Mutating a minibinder against a bacterial lysozyme

The target is a lysozyme from Pseudomonadota, possibly one domain of a larger protein.

Target sequence: MADFPWDQVVKDLSVFEGRFSYMYLDTVGCVTVGVGKMLPDAAAARKLPFVDRVTGSAATADDIANDFASVKKQTAGLLASKYKPFTKIDLPDTEIDKLLLAEAEDFDGQVRRNFSGYDDYPVDARRVILDMAFNLGMGGLLKFKKFKAAAEAHDWATAAAECKRGGIQQSRNDWAKNLLLEVAQAG

Starting binder, 66 residues: VTRAEVEARYAAAKEVKRQLIEENREIFARLYAENGGRLPYDDGLKELIEANREVQRLFEQLEAMQ

Predicted structure:
């Protein structure tokens, strides 16, 4: 219970969702940082403890406003690496982890309220369910009726067969399926 | 094709994407609000994702022509 692998969850989500210390534009054209965290305006960006990439010193309000504006002017939806040259400040890894963990914990609570017996699920099954919740949102996850029923029945082989998400990387779907098959075999 | 022709296609692709974003602005605001300031994967975004891929393709084509 107390040893849930939150560090591993944060690491996995960073890999699957992408993780960037600088501001960039998402597909819609919203300024974004870290692991997909949208910043609606420069005021929201000023609340984050950005540092100068070269010196490591705390970024000023002007530094933050300048990077926000510089990125906002660019073409949206490019590979995130294309935005780095327009920026001079980074959000430290510890702060990216803090934001991501808080969001993952919020989804964990939402899953607990919707999946019967969740606290009794194997740890690796919970990791997969959290990944699905984070990626799809709770609304998207709850559309997976057969997956949910299988999880609540501790039928992890069926859960593995029912966890495929259309339109995401095959490696992420394979990761989820294989982890649930490992859970099924251990049980 | 010339660079000027690719630039025109790029501008047109960006306009298609802009119109899709504008037409769905309230949906995107709701998705962000419901997902902690994140845009989740959703099948309803398929048209936008495809429009974005065309923008990306043309951007990369212009980079290659420099």
């Amino acid at each position: 219970m107390a040893d849930f692998p939150w560090d591993q969850v944060v690491k996995d989500l960073s890999v699957f969702e992408g993780r960037f210390s600088y501001m960039y534009l998402d597909t819609v054209g919203c300024v974004t940082v870290g692991v997909g965290k949208m910043l609606p305006d420069a005021a929201a960006a000023r609340k984050l403890p950005f540092v100068d990439r070269v010196t490591g010193s705390a970024a000023t309000a002007d530094d933050i406003a300048n990077d926000f504006a510089s990125v906002k002017k660019q073409t949206a939806g490019l590979l995130a690496s294309k935005y780095k040259p327009f920026t001079k400040i980074d959000l430290p890894d510890t702060e990216i982890d803090k934001l991501l963990l808080a969001e993952a914990e919020d989804f964990d609570g939402q899953v607990r309220r919707n999946f019967s017996g969740y606290d009794d699920y194997p740890v690796d099954a919970r990791r997969v369910i959290l990944d699905m919740a984070f990626n799809l949102g709770m609304g998207g996850l709850l559309k997976f009726k057969k997956f949910k029923a299988a999880a609540e029945a501790h039928d992890w082989a069926t859960a593995a067969a029912e966890c495929k998400r259309g339109g995401i990387q095959q490696s992420r779907n394979d990761w989820a399926k294989n982890l649930l098959l490992e859970v099924a075999q251990a049980g | 094709v010339t660079r000027a022709e690719v630039e025109a296609r790029y501008a047109a692709a960006k306009e298609v994407k802009r119109q899709l974003i504008e037409e769905n602005r309230e949906i995107f605001a709701r998705l962000y609000a419901e997902n902690g300031g994140r845009l989740p994967y959703d099948d309803g975004l398929k048209e936008l994702i495809e429009a974005n891929r065309e923008v990306q393709r043309l951007f990369e084509q212009l980079e290659a022509m420099q």

The site is mostly loops, around target residues 26–38, 75–79, 134–138 and 165–168, with K82 and E103 contributed by helices. The binder meets it with two helices and their connecting loop. Nothing here is measured: both the structures and the effects on binding are computed predictions. Each mutant is compared with the reference, the best design so far, and all mutations are in the binder.

We begin with K to E at position 17 and N to D at position 52, and the predicted hold on the target is far looser. K17 hydrogen-bonds to the backbone of target T27 and A76, and N52 to that of G77. The mutant has no reliable pose. Two carboxylates may be unwelcome beside backbone carbonyls, though either mutation could be responsible.

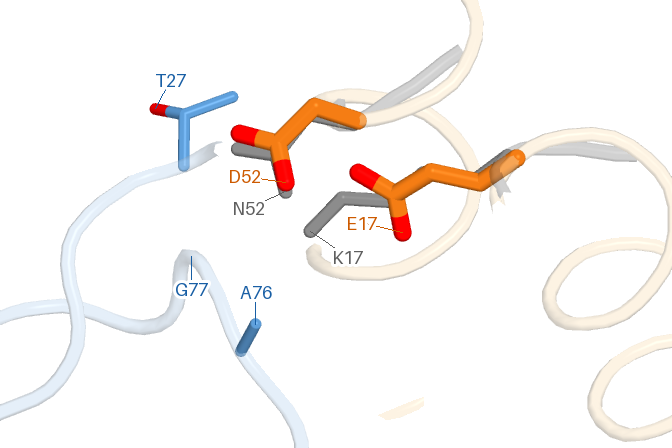
N52D and K17E laid onto the earlier pose near target T27, A76 and G77, with old side chains gray, new ones orange and target residues blue. Dashes in these pictures mark polar contacts in a single prediction; the text goes by what most predictions agree on, which may be fewer bonds.

Y to D at position 41 with E to R at position 63 is predicted to reduce affinity greatly. Y41 lies against target G166 and G167, while E63 forms a salt bridge with target K82. The model cannot place this mutant with confidence. Burying an aspartate could be costly, as could facing a lysine with arginine.

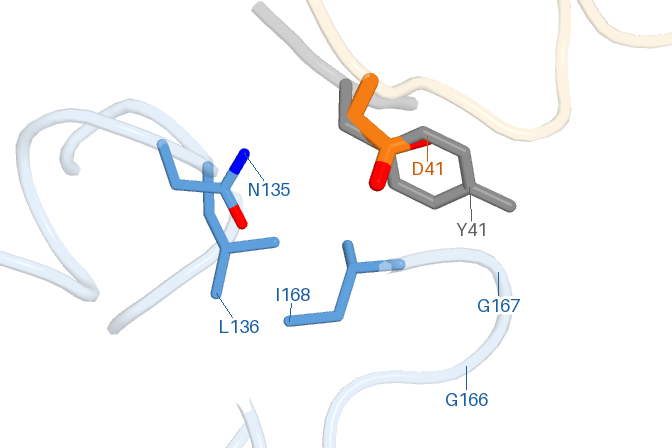
Y41D laid onto the earlier pose, with target N135, L136 and G166–I168.

N to K at position 35 with P to H at position 40 scores far below the reference. In the binder loop, K35 gains a salt bridge to target D106, but H40 only grazes target N135, where proline rested on L136. Losing the proline's rigidity may outweigh an exposed ion pair.

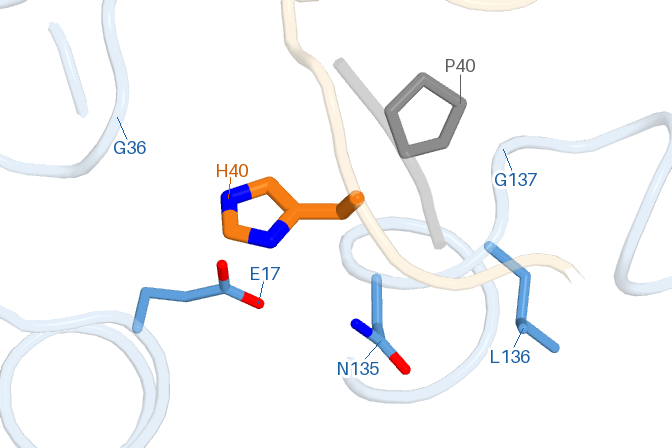
P40H beside target E17, G36 and N135–G137.

With K to S at position 17 and D to A at position 42, predicted binding improves greatly. Serine gives up the lysine's contacts with target T27 and A76, and position 42 has no stable contact either way. Elsewhere, binder K14 settles on target T75, L48 reaches V28 and N52 bonds to the T27 backbone, while binder Y10, G36 and Y41 each lose a hydrogen bond. The smaller residues may let the helices seat better. This mutant becomes the reference.

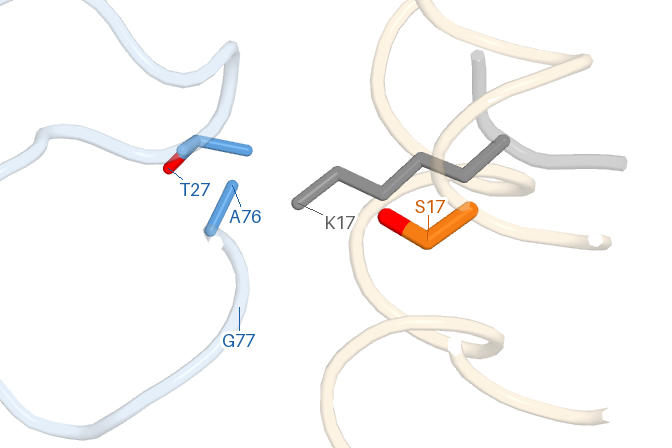
K17S beside target T27, A76 and G77.

Next come L to I at position 45 and V to F at position 55, both in the second helix, and the modelled hold is far looser. Position 45 stays marginal, whereas F55 packs against target T75, G77 and L78, which valine hardly reached. The added contact does not explain the drop, though bulk or β-branching might strain the helix packing.

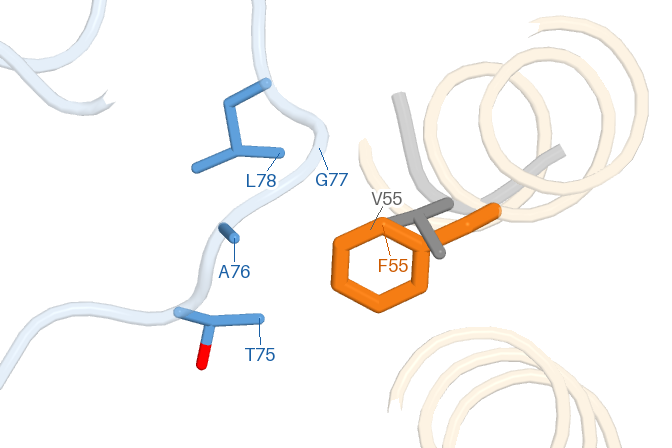
V55F beside target T75–L78.

Y to P at position 41 with R to D at position 57 is expected to reduce affinity. Proline touches target N135, L136, G167 and I168 but, having no amide hydrogen, loses the main-chain bond to N135. That is the likelier cause, since position 57 stays away from the target.

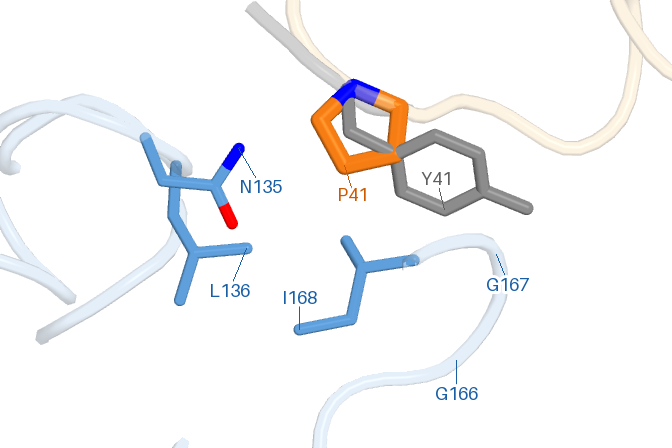
Y41P beside target N135, L136 and G166–I168.

The prediction for N to V at position 35 with R to E at position 38 falls far below the reference. Binder R38 pairs with target E17 and E103, bonds to the V35 backbone and lies against G36 and F134. Glutamate keeps none of this, and binder G37 and Y41 lose their main-chain bonds too. The new valine does reach target L136 and G137, but charge repulsion at position 38 probably displaces the loop.

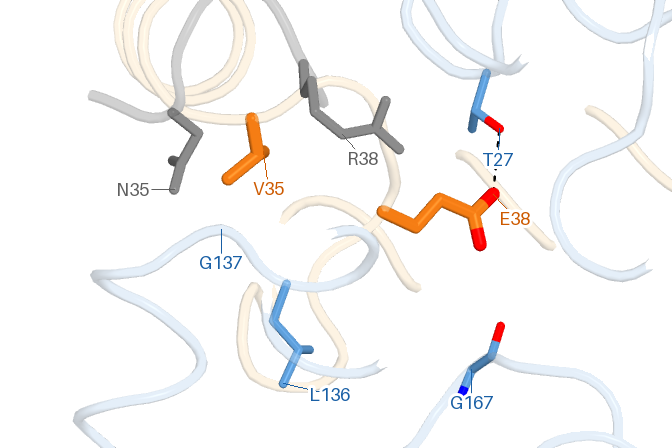
R38E and N35V, with the old binder laid onto the new pose, near target T27, L136, G137 and G167.

For I to Y at position 21 and N to Q at position 52, computed binding worsens sharply. In the reference, I21 sits on target V28, and N52 fits against G77 while bonding to the T27 backbone. No dependable pose emerges. Both replacements are larger, so crowding is plausible.

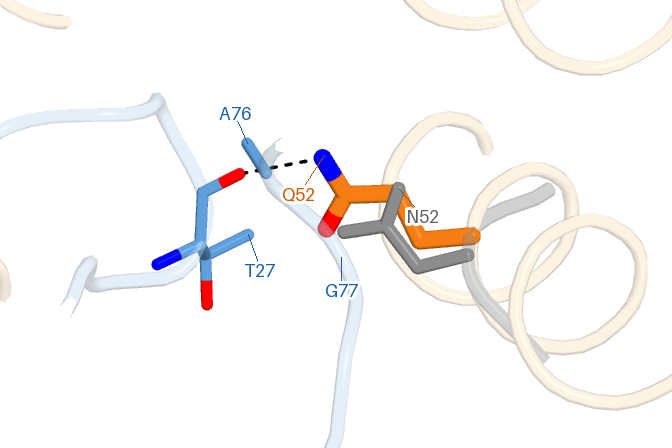
N52Q beside target T27, A76 and G77.

K to N at position 14 with F to V at position 59 loosens the predicted hold. N14 only brushes target T75, and V59 keeps target L78 but no longer reaches K82. Binder Y10 regains its bond to T75, apparently too little to repay the lost packing.

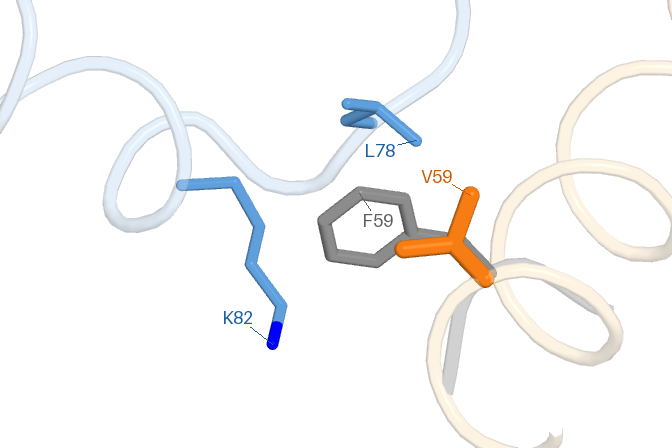
F59V beside target L78 and K82.

Y to F at position 10 with L to F at position 31 is predicted to enhance affinity. Neither phenylalanine makes a lasting target contact, and the only gain is binder Y41 against target I168. The effect may be indirect, perhaps through better packing of the first helix. Both mutations pass into the reference.

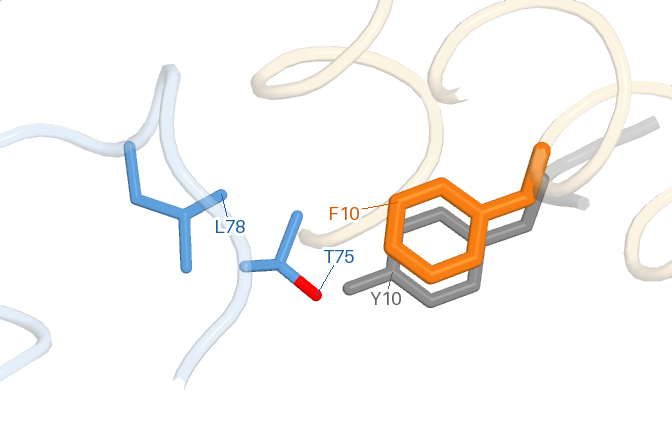
Y10F near target T75 and L78.

Q to E at position 56 with F to T at position 59 scores below the reference. E56 still lies on target L78 and L79 but loses the bond to the L79 backbone, as one expects when the donor amide goes. T59 scarcely reaches target L78 or K82. As with valine, a smaller residue at 59 seems to cover this patch poorly.

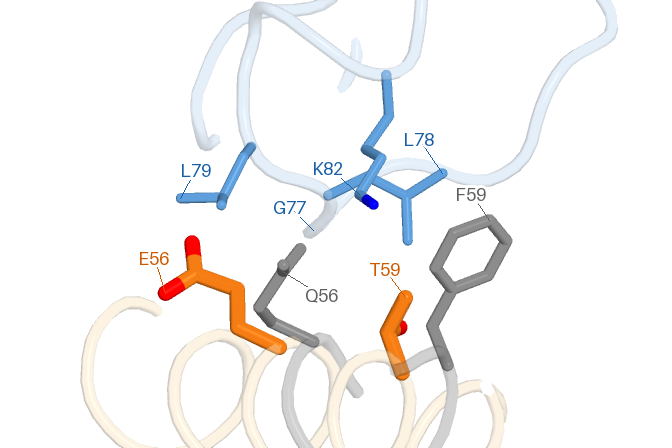
Q56E and F59T beside target G77–L79 and K82.

With K to V at position 14 and E to Q at position 63, modelled binding stays about level. Valine packs on target T75 as lysine did, and a hydrogen bond to target K82 replaces the salt bridge. Neither charge appears essential. The reference is unchanged.

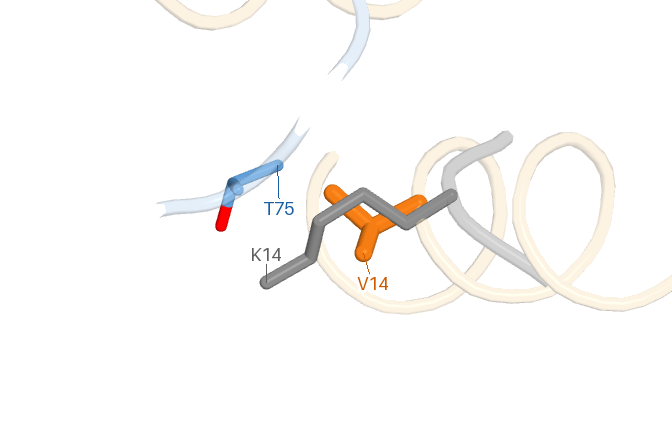
K14V beside target T75.

I to F at position 27 with E to P at position 47 makes the predicted hold far looser. Neither position engages the target, and binder Y41 merely shifts from target I168 to G166, so contacts explain little. A proline in the second helix could distort it, or F27 could crowd the fold.

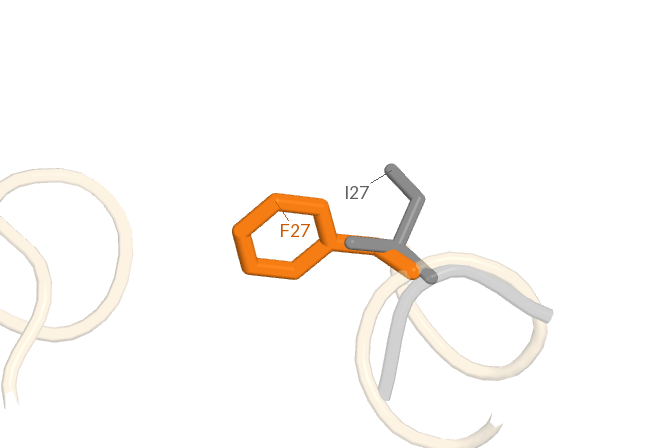
I27F, with no target residue close enough to be drawn.

I to V at position 21 with P to A at position 40 is expected to reduce affinity greatly. Yet V21 still touches target V28, and A40 still touches target L136. With these contacts retained, I can only suggest a looser fit or a more flexible loop.

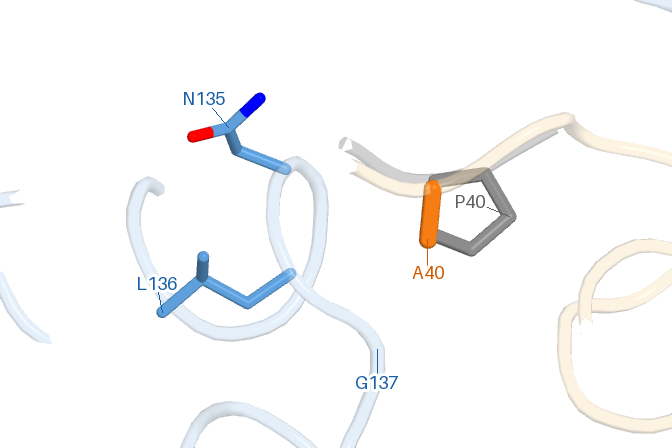
P40A beside target N135–G137.

Y to N at position 41 with R to A at position 53 scores above the reference. Asparagine keeps the main-chain bond to target N135, adds bonds to the N135 side chain and G166 backbone, and packs on N135 and L136 instead of G167 and I168. Binder L39 gains target D26, while P40 leaves L136. A neutral amide seems well suited to this polar spot, although the mutation at 53, away from the target, may contribute. This becomes the reference.

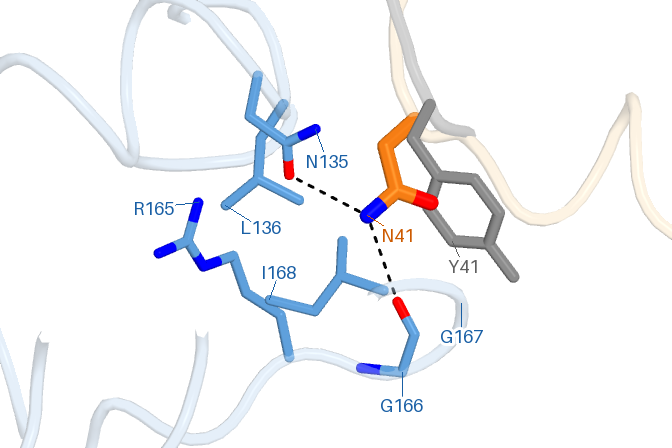
Y41N beside target N135, L136 and R165–I168.

For Y to F at position 32 and E to P at position 60, predicted binding worsens greatly. Binder Y32 bonds to target D26 and lies on C30 and M38, whereas E60 is peripheral. The mutant cannot be placed reliably. Losing the hydroxyl and putting proline in a helix are both plausible causes.

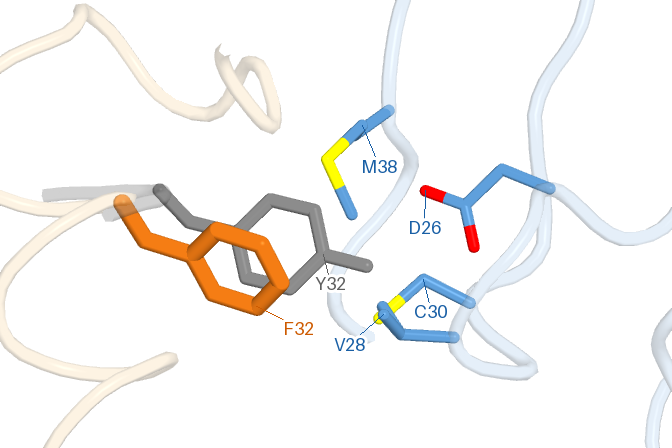
Y32F beside target D26, V28, C30 and M38.

Y to R at position 32 with G to W at position 37 gives a far looser modelled hold. R32 forms a salt bridge with target D26 and keeps the tyrosine's packing. W37 touches target M38 but loses glycine's main-chain bond to it, and binder N41 comes away from target N135. The loop may need a backbone shape that only glycine adopts easily.

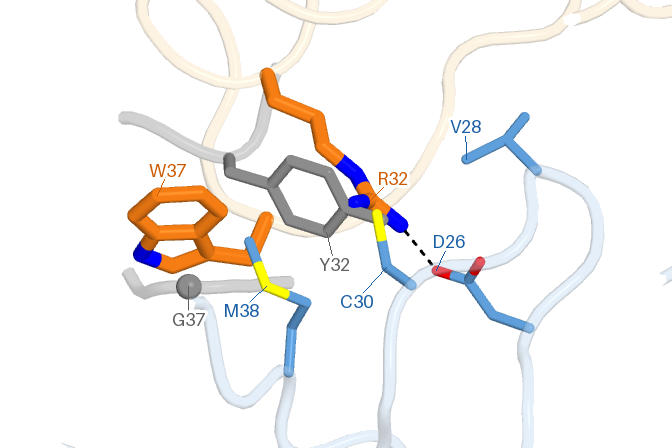
Y32R and G37W beside target D26, V28, C30 and M38.

The best design carries Y10F, K17S, L31F, Y41N, D42A and R53A. It ranks far above the start in the predictions, with a confidently modelled interface.

Final sequence: VTRAEVEARFAAAKEVSRQLIEENREIFARFYAENGGRLPNADGLKELIEANAEVQRLFEQLEAMQ

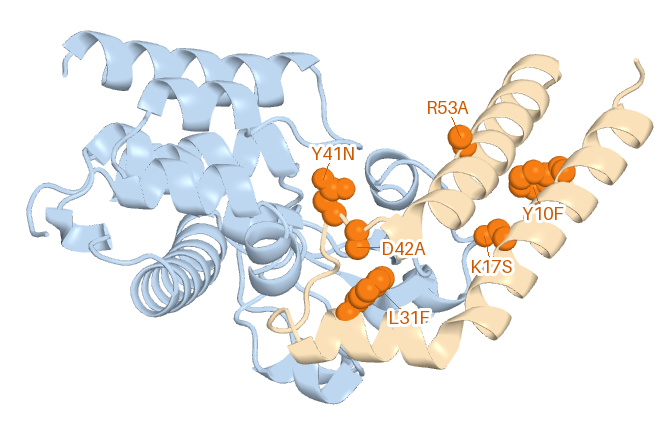
The final complex, target pale blue and binder pale orange, with side chains that differ from the start as orange spheres.

Because the mutations come in pairs, preferences at single positions remain inferences. The predictions favor a binder loop with glycine at 37 bonding to target M38, arginine at 38 facing target E103, proline at 40, and a neutral amide at 41 bonding to target N135 and G166. On the helices, they favor tyrosine at 32 against target D26, and hydrophobic I21, F28 and L48 around target V28. Asparagine at 52 and glutamine at 56 suit the backbone of target T27 and L79, and a large aromatic at 59 covers target L78 and K82. A small residue appears to suit position 17, while 14 and 63 tolerate some neutral replacements.

The predictions disfavor designs with acidic residues at 17, 38, 41, 52 or 56, added bulk at 21, 37 or 55, or proline at 41 or within the second helix. Extra contacts alone are a poor guide, particularly when they cost the loop its main-chain hydrogen bonds.